Researcher: Which surface of the bacterial endolytic peptidoglycan transglycosylase RlpA does this minibinder cover?

Target: MGFFGKAGPVRFSGVRRLAMIGLLAGMFGSTGPSLAHDEGDAASIQKGVASFYSDRFQGRTTASGDAFDQREFTAAHRTLPFGTKVLVTRPDNGRQVEVMINDRGPFVSGRVIDLSKSAARALGMLHRGTARVQLSLVD

Starting binder: SEDEVLEEIEPLIDKAVKKVAKSKKSKKAEAELAKLVIKFTKEYFKLRLKYGIVDESDIEENQDETKQFIKFLIYERLFKYKKKKKKQ

Computed backbone of the complex, before any changes:
Amino acid sequence: MGFFGKAGPVRFSGVRRLAMIGLLAGMFGSTGPSLAHDEGDAASIQKGVASFYSDRFQGRTTASGDAFDQREFTAAHRTLPFGTKVLVTRPDNGRQVEVMINDRGPFVSGRVIDLSKSAARALGMLHRGTARVQLSLVD
Amino acid sequence: SEDEVLEEIEPLIDKAVKKVAKSKKSKKAEAELAKLVIKFTKEYFKLRLKYGIVDESDIEENQDETKQFIKFLIYERLFKYKKKKKKQ
Repeated sequence: MGFFGKAGPVRFSGVRRLAMIGLLAGMFGSTGPSLAHDEGDAASIQKGVASFYSDRFQGRTTASGDAFDQREFTAAHRTLPFGTKVLVTRPDNGRQVEVMINDRGPFVSGRVIDLSKSAARALGMLHRGTARVQLSLVD
Repeated sequence: SEDEVLEEIEPLIDKAVKKVAKSKKSKKAEAELAKLVIKFTKEYFKLRLKYGIVDESDIEENQDETKQFIKFLIYERLFKYKKKKKKQ
């Protein structure tokens, strides 16, 4: 019974989840090349290594006062204000995830962000432990 | 034991965090907190050696998680202290 009814999982890079479709829908389209959002680069604020929290920290109080939850899409950053939304892009596989900053750190040279496990899973990095990423702001 | 390590280091962390919270320039405070994470990560490892919980060959495996643990200790104390001050 189980045919392949499934649109296969994404195997290759180039999958950009968040097209800008939301902008174009019912307003047709008078919009010229605004699709050239260059969001990959023009909005990048930082590049570096991402890691993710160990499960032992589940439930601990973050620097913002939140209870840390591996199931939420959150992250630690040294300086961005709490509540800032950040798009984390992993260039080598093209995956992206949006996270909210609710903690401080990491304090390891070369590391720019620590992700919840759910966010790291979305980037496909759980069994690696780390990945190179680019960070950009989201409004 | 870990309890003995925590009993020694937590008061030191608390004292240092209170000092940072009192001095109060927010950019300086961020830099001081980062220094405290590094400082107390080293102290925590020294105490774990002292109490026989680890030996010198364990350095690599514990380092990132130890820094994260010390960060939580420091920021939990800082948050608690700022919450008190905000209430006047």

Modeller: A patch of loops, short strands and a little helix, where target aromatics Tyr53, Phe57 and Phe107 sit among charged residues. The binder's third helix lies across it, assisted by the second. All structures and binding effects here come from computation, not measurement.

Researcher: For the first step, should F69L with F79H bind worse than the start?

Modeller: No, it is predicted to bind better, and becomes the parent. In helix three, Leu69 keeps the contact with target Phe57. Phe79 rested against target Ser64 and Gly65, whereas His79 hydrogen-bonds to the backbone of Thr62, Ala63 and Gly65. A polar ring plausibly suits exposed backbone, though neither mutation is isolated.

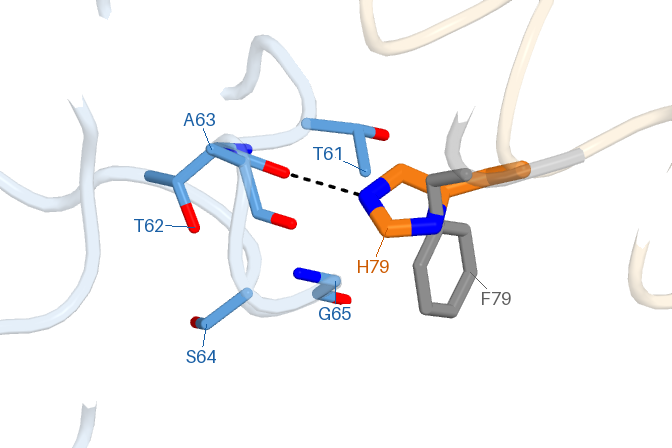
F79H beside target residues Thr61 to Gly65, with the old side chain gray, the new orange and the target blue. Dashes in these pictures mark polar contacts in a single prediction; the discussion ignores those that don't recur across predictions.

Researcher: Does Q68L hurt or help predicted binding?

Modeller: Neither, so the parent stays. Leucine gives up glutamine's hydrogen bond to target Asp114 but still lies against Tyr53 and Phe57, suggesting that bond is dispensable.

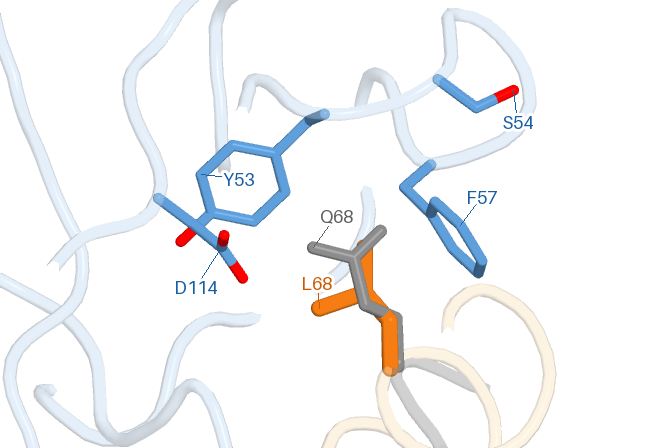
Q68L with target Tyr53, Phe57 and Asp114.

Researcher: Does Q68K with K71R hold the target more firmly in the model?

Modeller: No, less firmly. Lys68 hydrogen-bonds to target Ser51 but brings positive charge near Arg111. Position 71 trades its salt bridge with target Asp103 for one with Asp114, and binder His79 loses its backbone bonds. The new polar contacts apparently don't compensate.

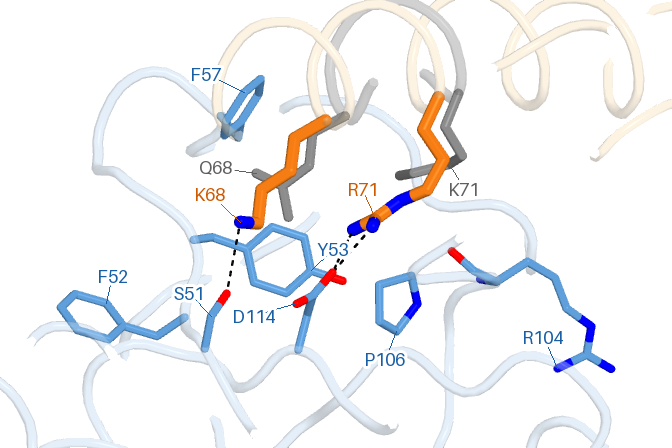
K71R and Q68K with target Ser51, Tyr53, Arg104 and Asp114.

Researcher: What is the computed verdict on E30D with F72D?

Modeller: Far looser, with no reliable bound arrangement. Glu30, in helix two, paired with target Arg104, while Phe72 nestled among Tyr53, Phe57, Arg60, Thr61 and Thr62. Replacing that central ring with a small charged group is the likelier cause.

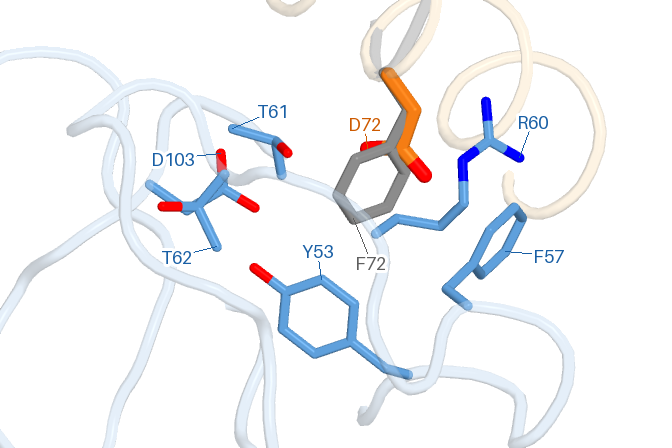
F72D overlaid on the parent's pose, with target Tyr53, Phe57 and Arg60.

Researcher: Should I expect E65Y with Y75W to leave binding intact?

Modeller: No, expect a large change for the worse; the binder cannot be placed convincingly. Glu65 formed a salt bridge with target Arg56, and Tyr75 lay against Ala63 and Arg104. Lost charge or added bulk could be responsible.

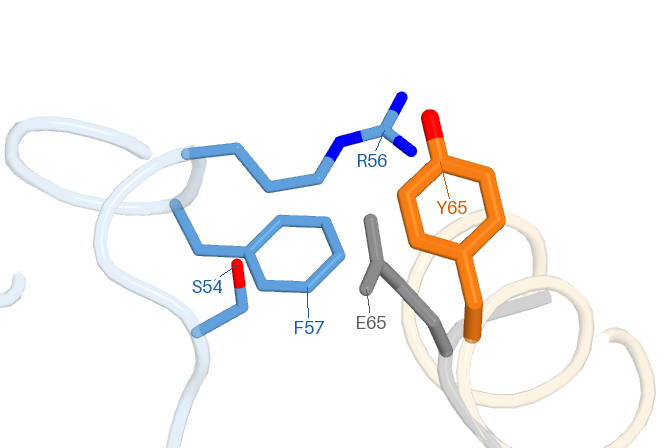
E65Y overlaid on the parent's pose, with target Ser54, Arg56 and Phe57.

Researcher: Should E30R with E76D bind worse than the parent?

Modeller: Yes, far worse by prediction, and its placement is uncertain. Arg30 would face target Arg104 with like charge. Glu76 reached target Arg60 and the Thr61 backbone, which the shorter aspartate might miss.

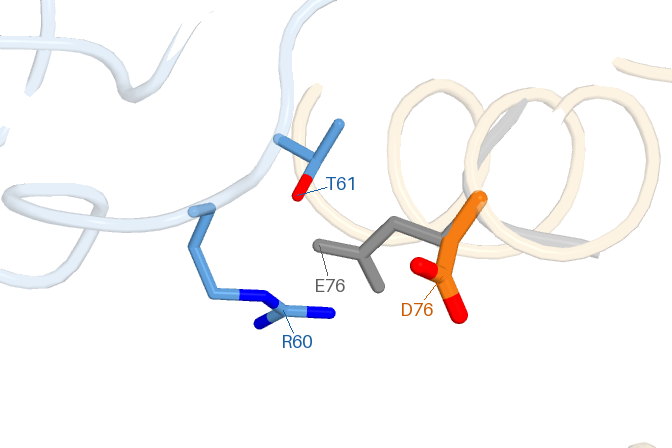
E76D overlaid on the parent's pose, with target Arg60 and Thr61.

Researcher: In the model, does K67A hurt or help?

Modeller: It helps, and joins the parent. Lys67 hydrogen-bonded to the backbone of target Phe107 and touched Val108, which alanine only grazes. Binder His79 gains contact with target Ala63 but loses its bond to Gly65. These contacts don't explain the gain; alanine's preference for helices might contribute.

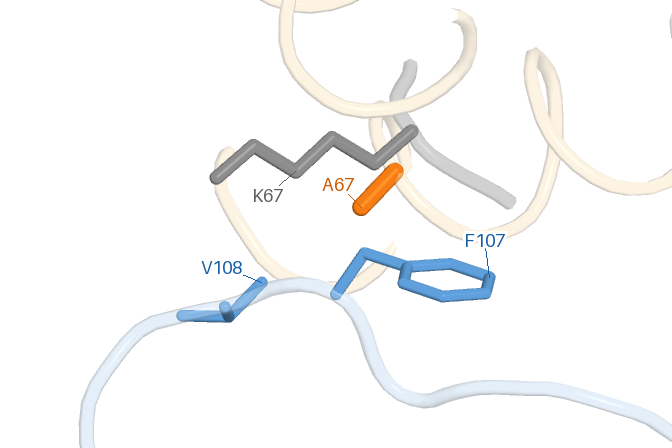
K67A with target Phe107 and Val108.

Researcher: Does E30D alone give a firmer predicted grip?

Modeller: No, about as firm, so the parent stays. The shorter acid loses the salt bridge and only brushes target Arg104. That bridge seems optional, which points to F72D in the earlier pair.

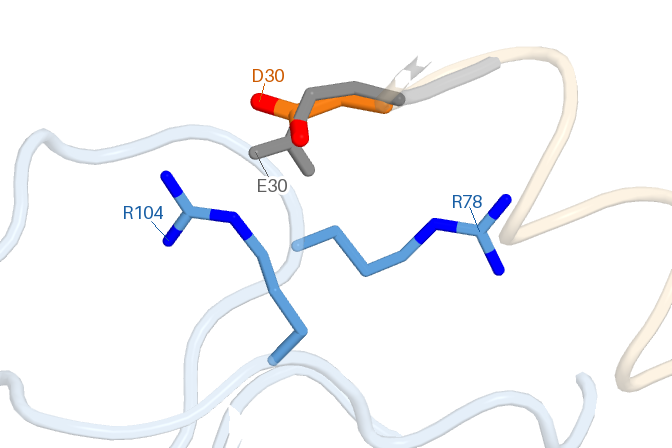
E30D with target Arg78 and Arg104.

Researcher: Is Y75I with E76K computed to be tighter, looser or the same?

Modeller: Looser. Ile75 touches target Thr62 and Ala63 but leaves Arg104. Lys76 abandons target Arg60 and Thr61, as a charge reversal beside arginine would suggest. Binder Leu33 picks up contacts with target Arg104 and Phe107, apparently not enough.

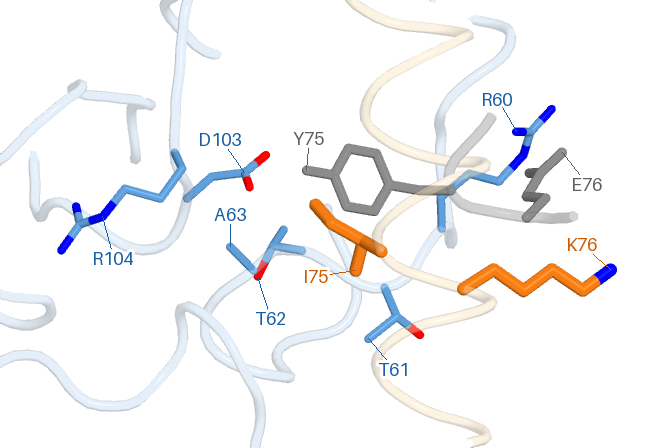
Y75I and E76K with target Arg60, Thr61, Ala63 and Arg104.

Researcher: Should E65M with L73Q change binding?

Modeller: It is expected to stay intact, and the parent is retained. Met65 forfeits the salt bridge, yet its long chain still lies along target Arg56 and Phe57. Position 73 only skims target Arg60, before and after.

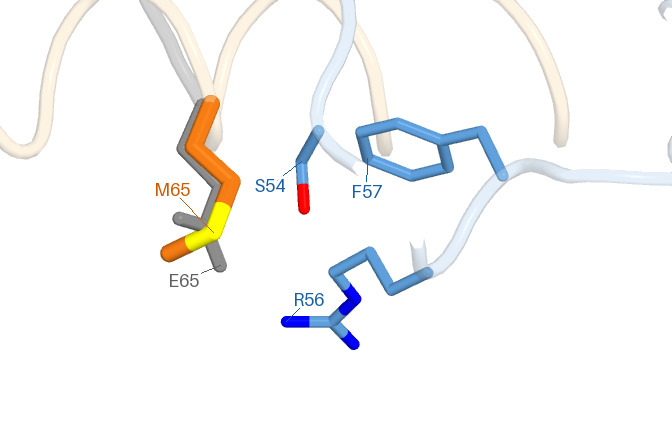
E65M with target Ser54, Arg56 and Phe57, the old binder overlaid on the new pose.

Researcher: Would A34V with E65K be predicted to bind worse?

Modeller: Yes, worse than the parent. Val34, in helix two, keeps alanine's contact with target Phe107. Lys65 loses target Ser54 and Arg56 and scarcely meets Phe57. Repulsion from Arg56 is plausible, although valine's extra bulk may also matter.

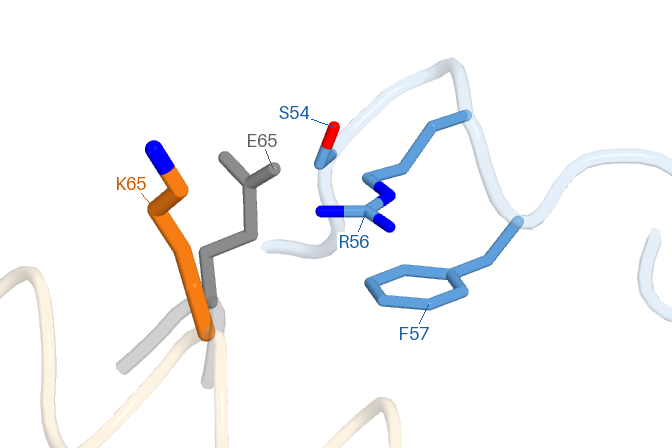
E65K with target Ser54, Arg56 and Phe57.

Researcher: Does V37P with Y75E hurt or help in the predictions?

Modeller: It hurts greatly, leaving no trustworthy complex. Proline could disrupt helix two where Val37 met target Phe107, and glutamate removes the ring that covered target Ala63 and Arg104. Either might suffice.

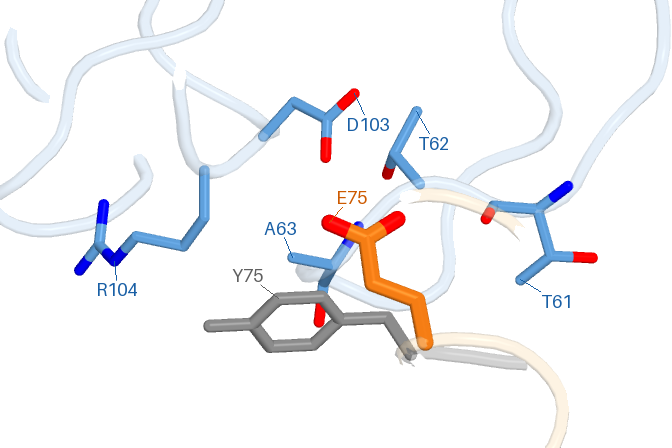
Y75E overlaid on the parent's pose, with target Ala63, Asp103 and Arg104.

Researcher: Should E30Y with K71L leave the target bound more firmly?

Modeller: No, far less firmly in the model. Tyr30 moves from target Arg104 to Arg78, Thr79 and Phe107. Leu71 touches target Arg104 and Phe107 but cannot form lysine's salt bridge with Asp103. I suspect that loss, since position 30 has already given up its bridge harmlessly, but tyrosine's bulk isn't ruled out.

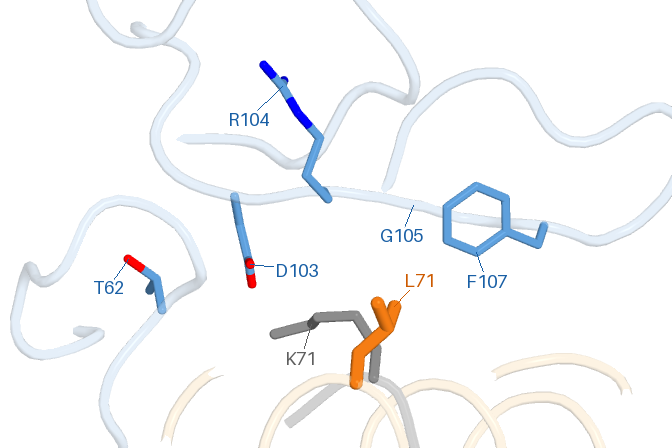
K71L with target Asp103, Arg104 and Phe107.

Researcher: And the predicted verdict on E65D with H79G?

Modeller: Much looser. Asp65 keeps the charge but no longer reaches target Arg56. Gly79 has no side chain to bond with the backbone of target Thr62 and Ala63, and may loosen the helix. Both ends of the binding face lose contacts together.

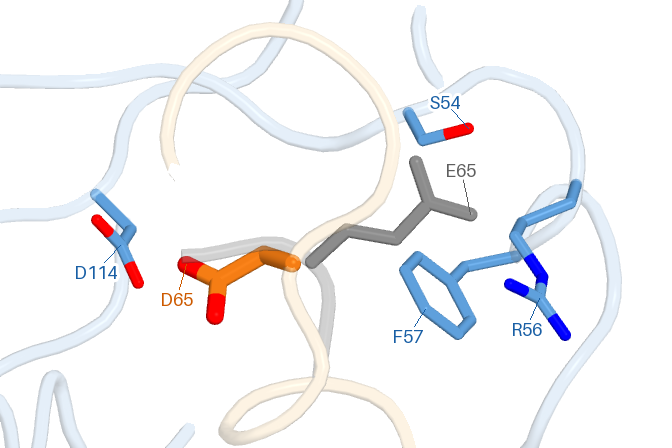
E65D with target Ser54, Arg56 and Phe57.

Researcher: Does E30L with L73W alter modelled binding?

Modeller: It leaves it about intact, so the parent stands. Leu30 rests against target Arg104 without a salt bridge. Even tryptophan at 73 hardly contacts target Arg60, so that position looks peripheral.

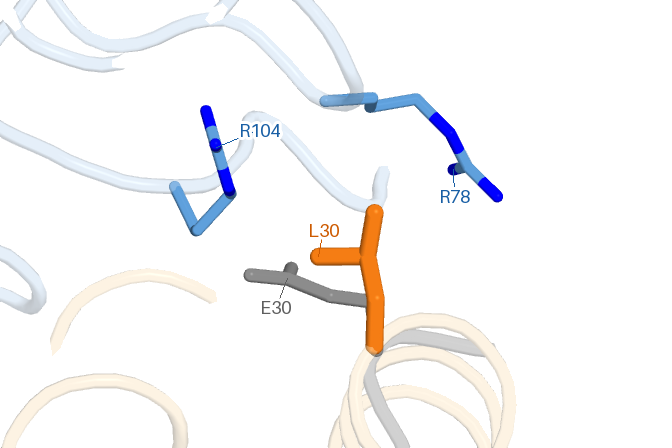
E30L with target Arg78 and Arg104.

Researcher: Should D58E with D64T bind worse?

Modeller: No, about the same by prediction, and it isn't adopted. Binder position 58 makes no lasting target contact either way. Thr64 replaces a salt bridge to target Arg111 with a hydrogen bond, while removing negative charge near Asp114. Those effects may cancel.

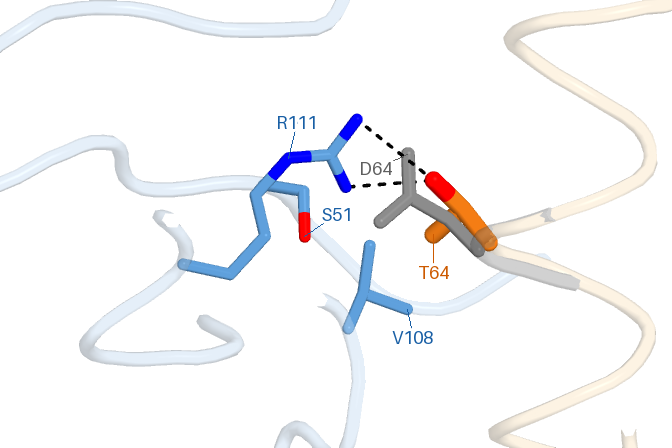
D64T with target Ser51, Val108 and Arg111.

Researcher: Is V37I with R48L expected to hurt or help?

Modeller: It is predicted to help, and is kept. Both sit in helix two. Ile37 offers target Phe107 a slightly larger hydrophobic side chain, while position 48 stays off the interface. Binder Glu2 also gains a salt bridge with target Arg56. Neither mutation can be credited alone.

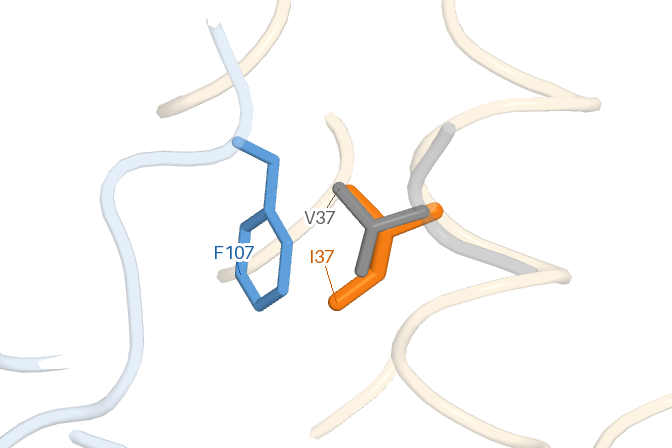
V37I with target Phe107.

Researcher: Which design comes out best?

Modeller: This last one, carrying V37I, R48L, K67A, F69L and F79H. It is predicted to bind far better than the start, with a confidently modelled interface.

Final binder: SEDEVLEEIEPLIDKAVKKVAKSKKSKKAEAELAKLIIKFTKEYFKLLLKYGIVDESDIEENQDETAQLIKFLIYERLHKYKKKKKKQ

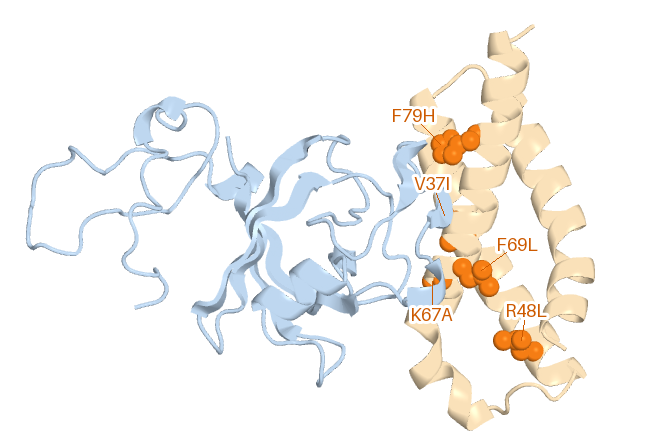
The final complex, with the target pale blue, the binder pale orange and side chains differing from the start as orange spheres.

Researcher: What does this target want from a binder?

Modeller: The predictions favor hydrophobic cover for its aromatics: binder Phe72 against target Tyr53 and Phe57, supported by Gln68 and Leu69, and binder Ala34, Ile37, Ile38 and Ala67 around target Phe107. Binder Tyr75 covers target Ala63 and Arg104, and His79 offers a polar ring to the neighboring backbone.

Around that core, they favor binder Lys71 facing target Asp103, Glu76 facing Arg60, and a long, flexible acidic or neutral side chain at binder position 65, beside target Arg56. Binder positions 30, 64 and 73 tolerate some variety.

They disfavor positive charges facing the target's arginines, shortened acids at 65 or 76, replacing Phe72 or Tyr75, and proline or glycine in the contacting helices. These warnings come from paired mutations, so each remains an inference.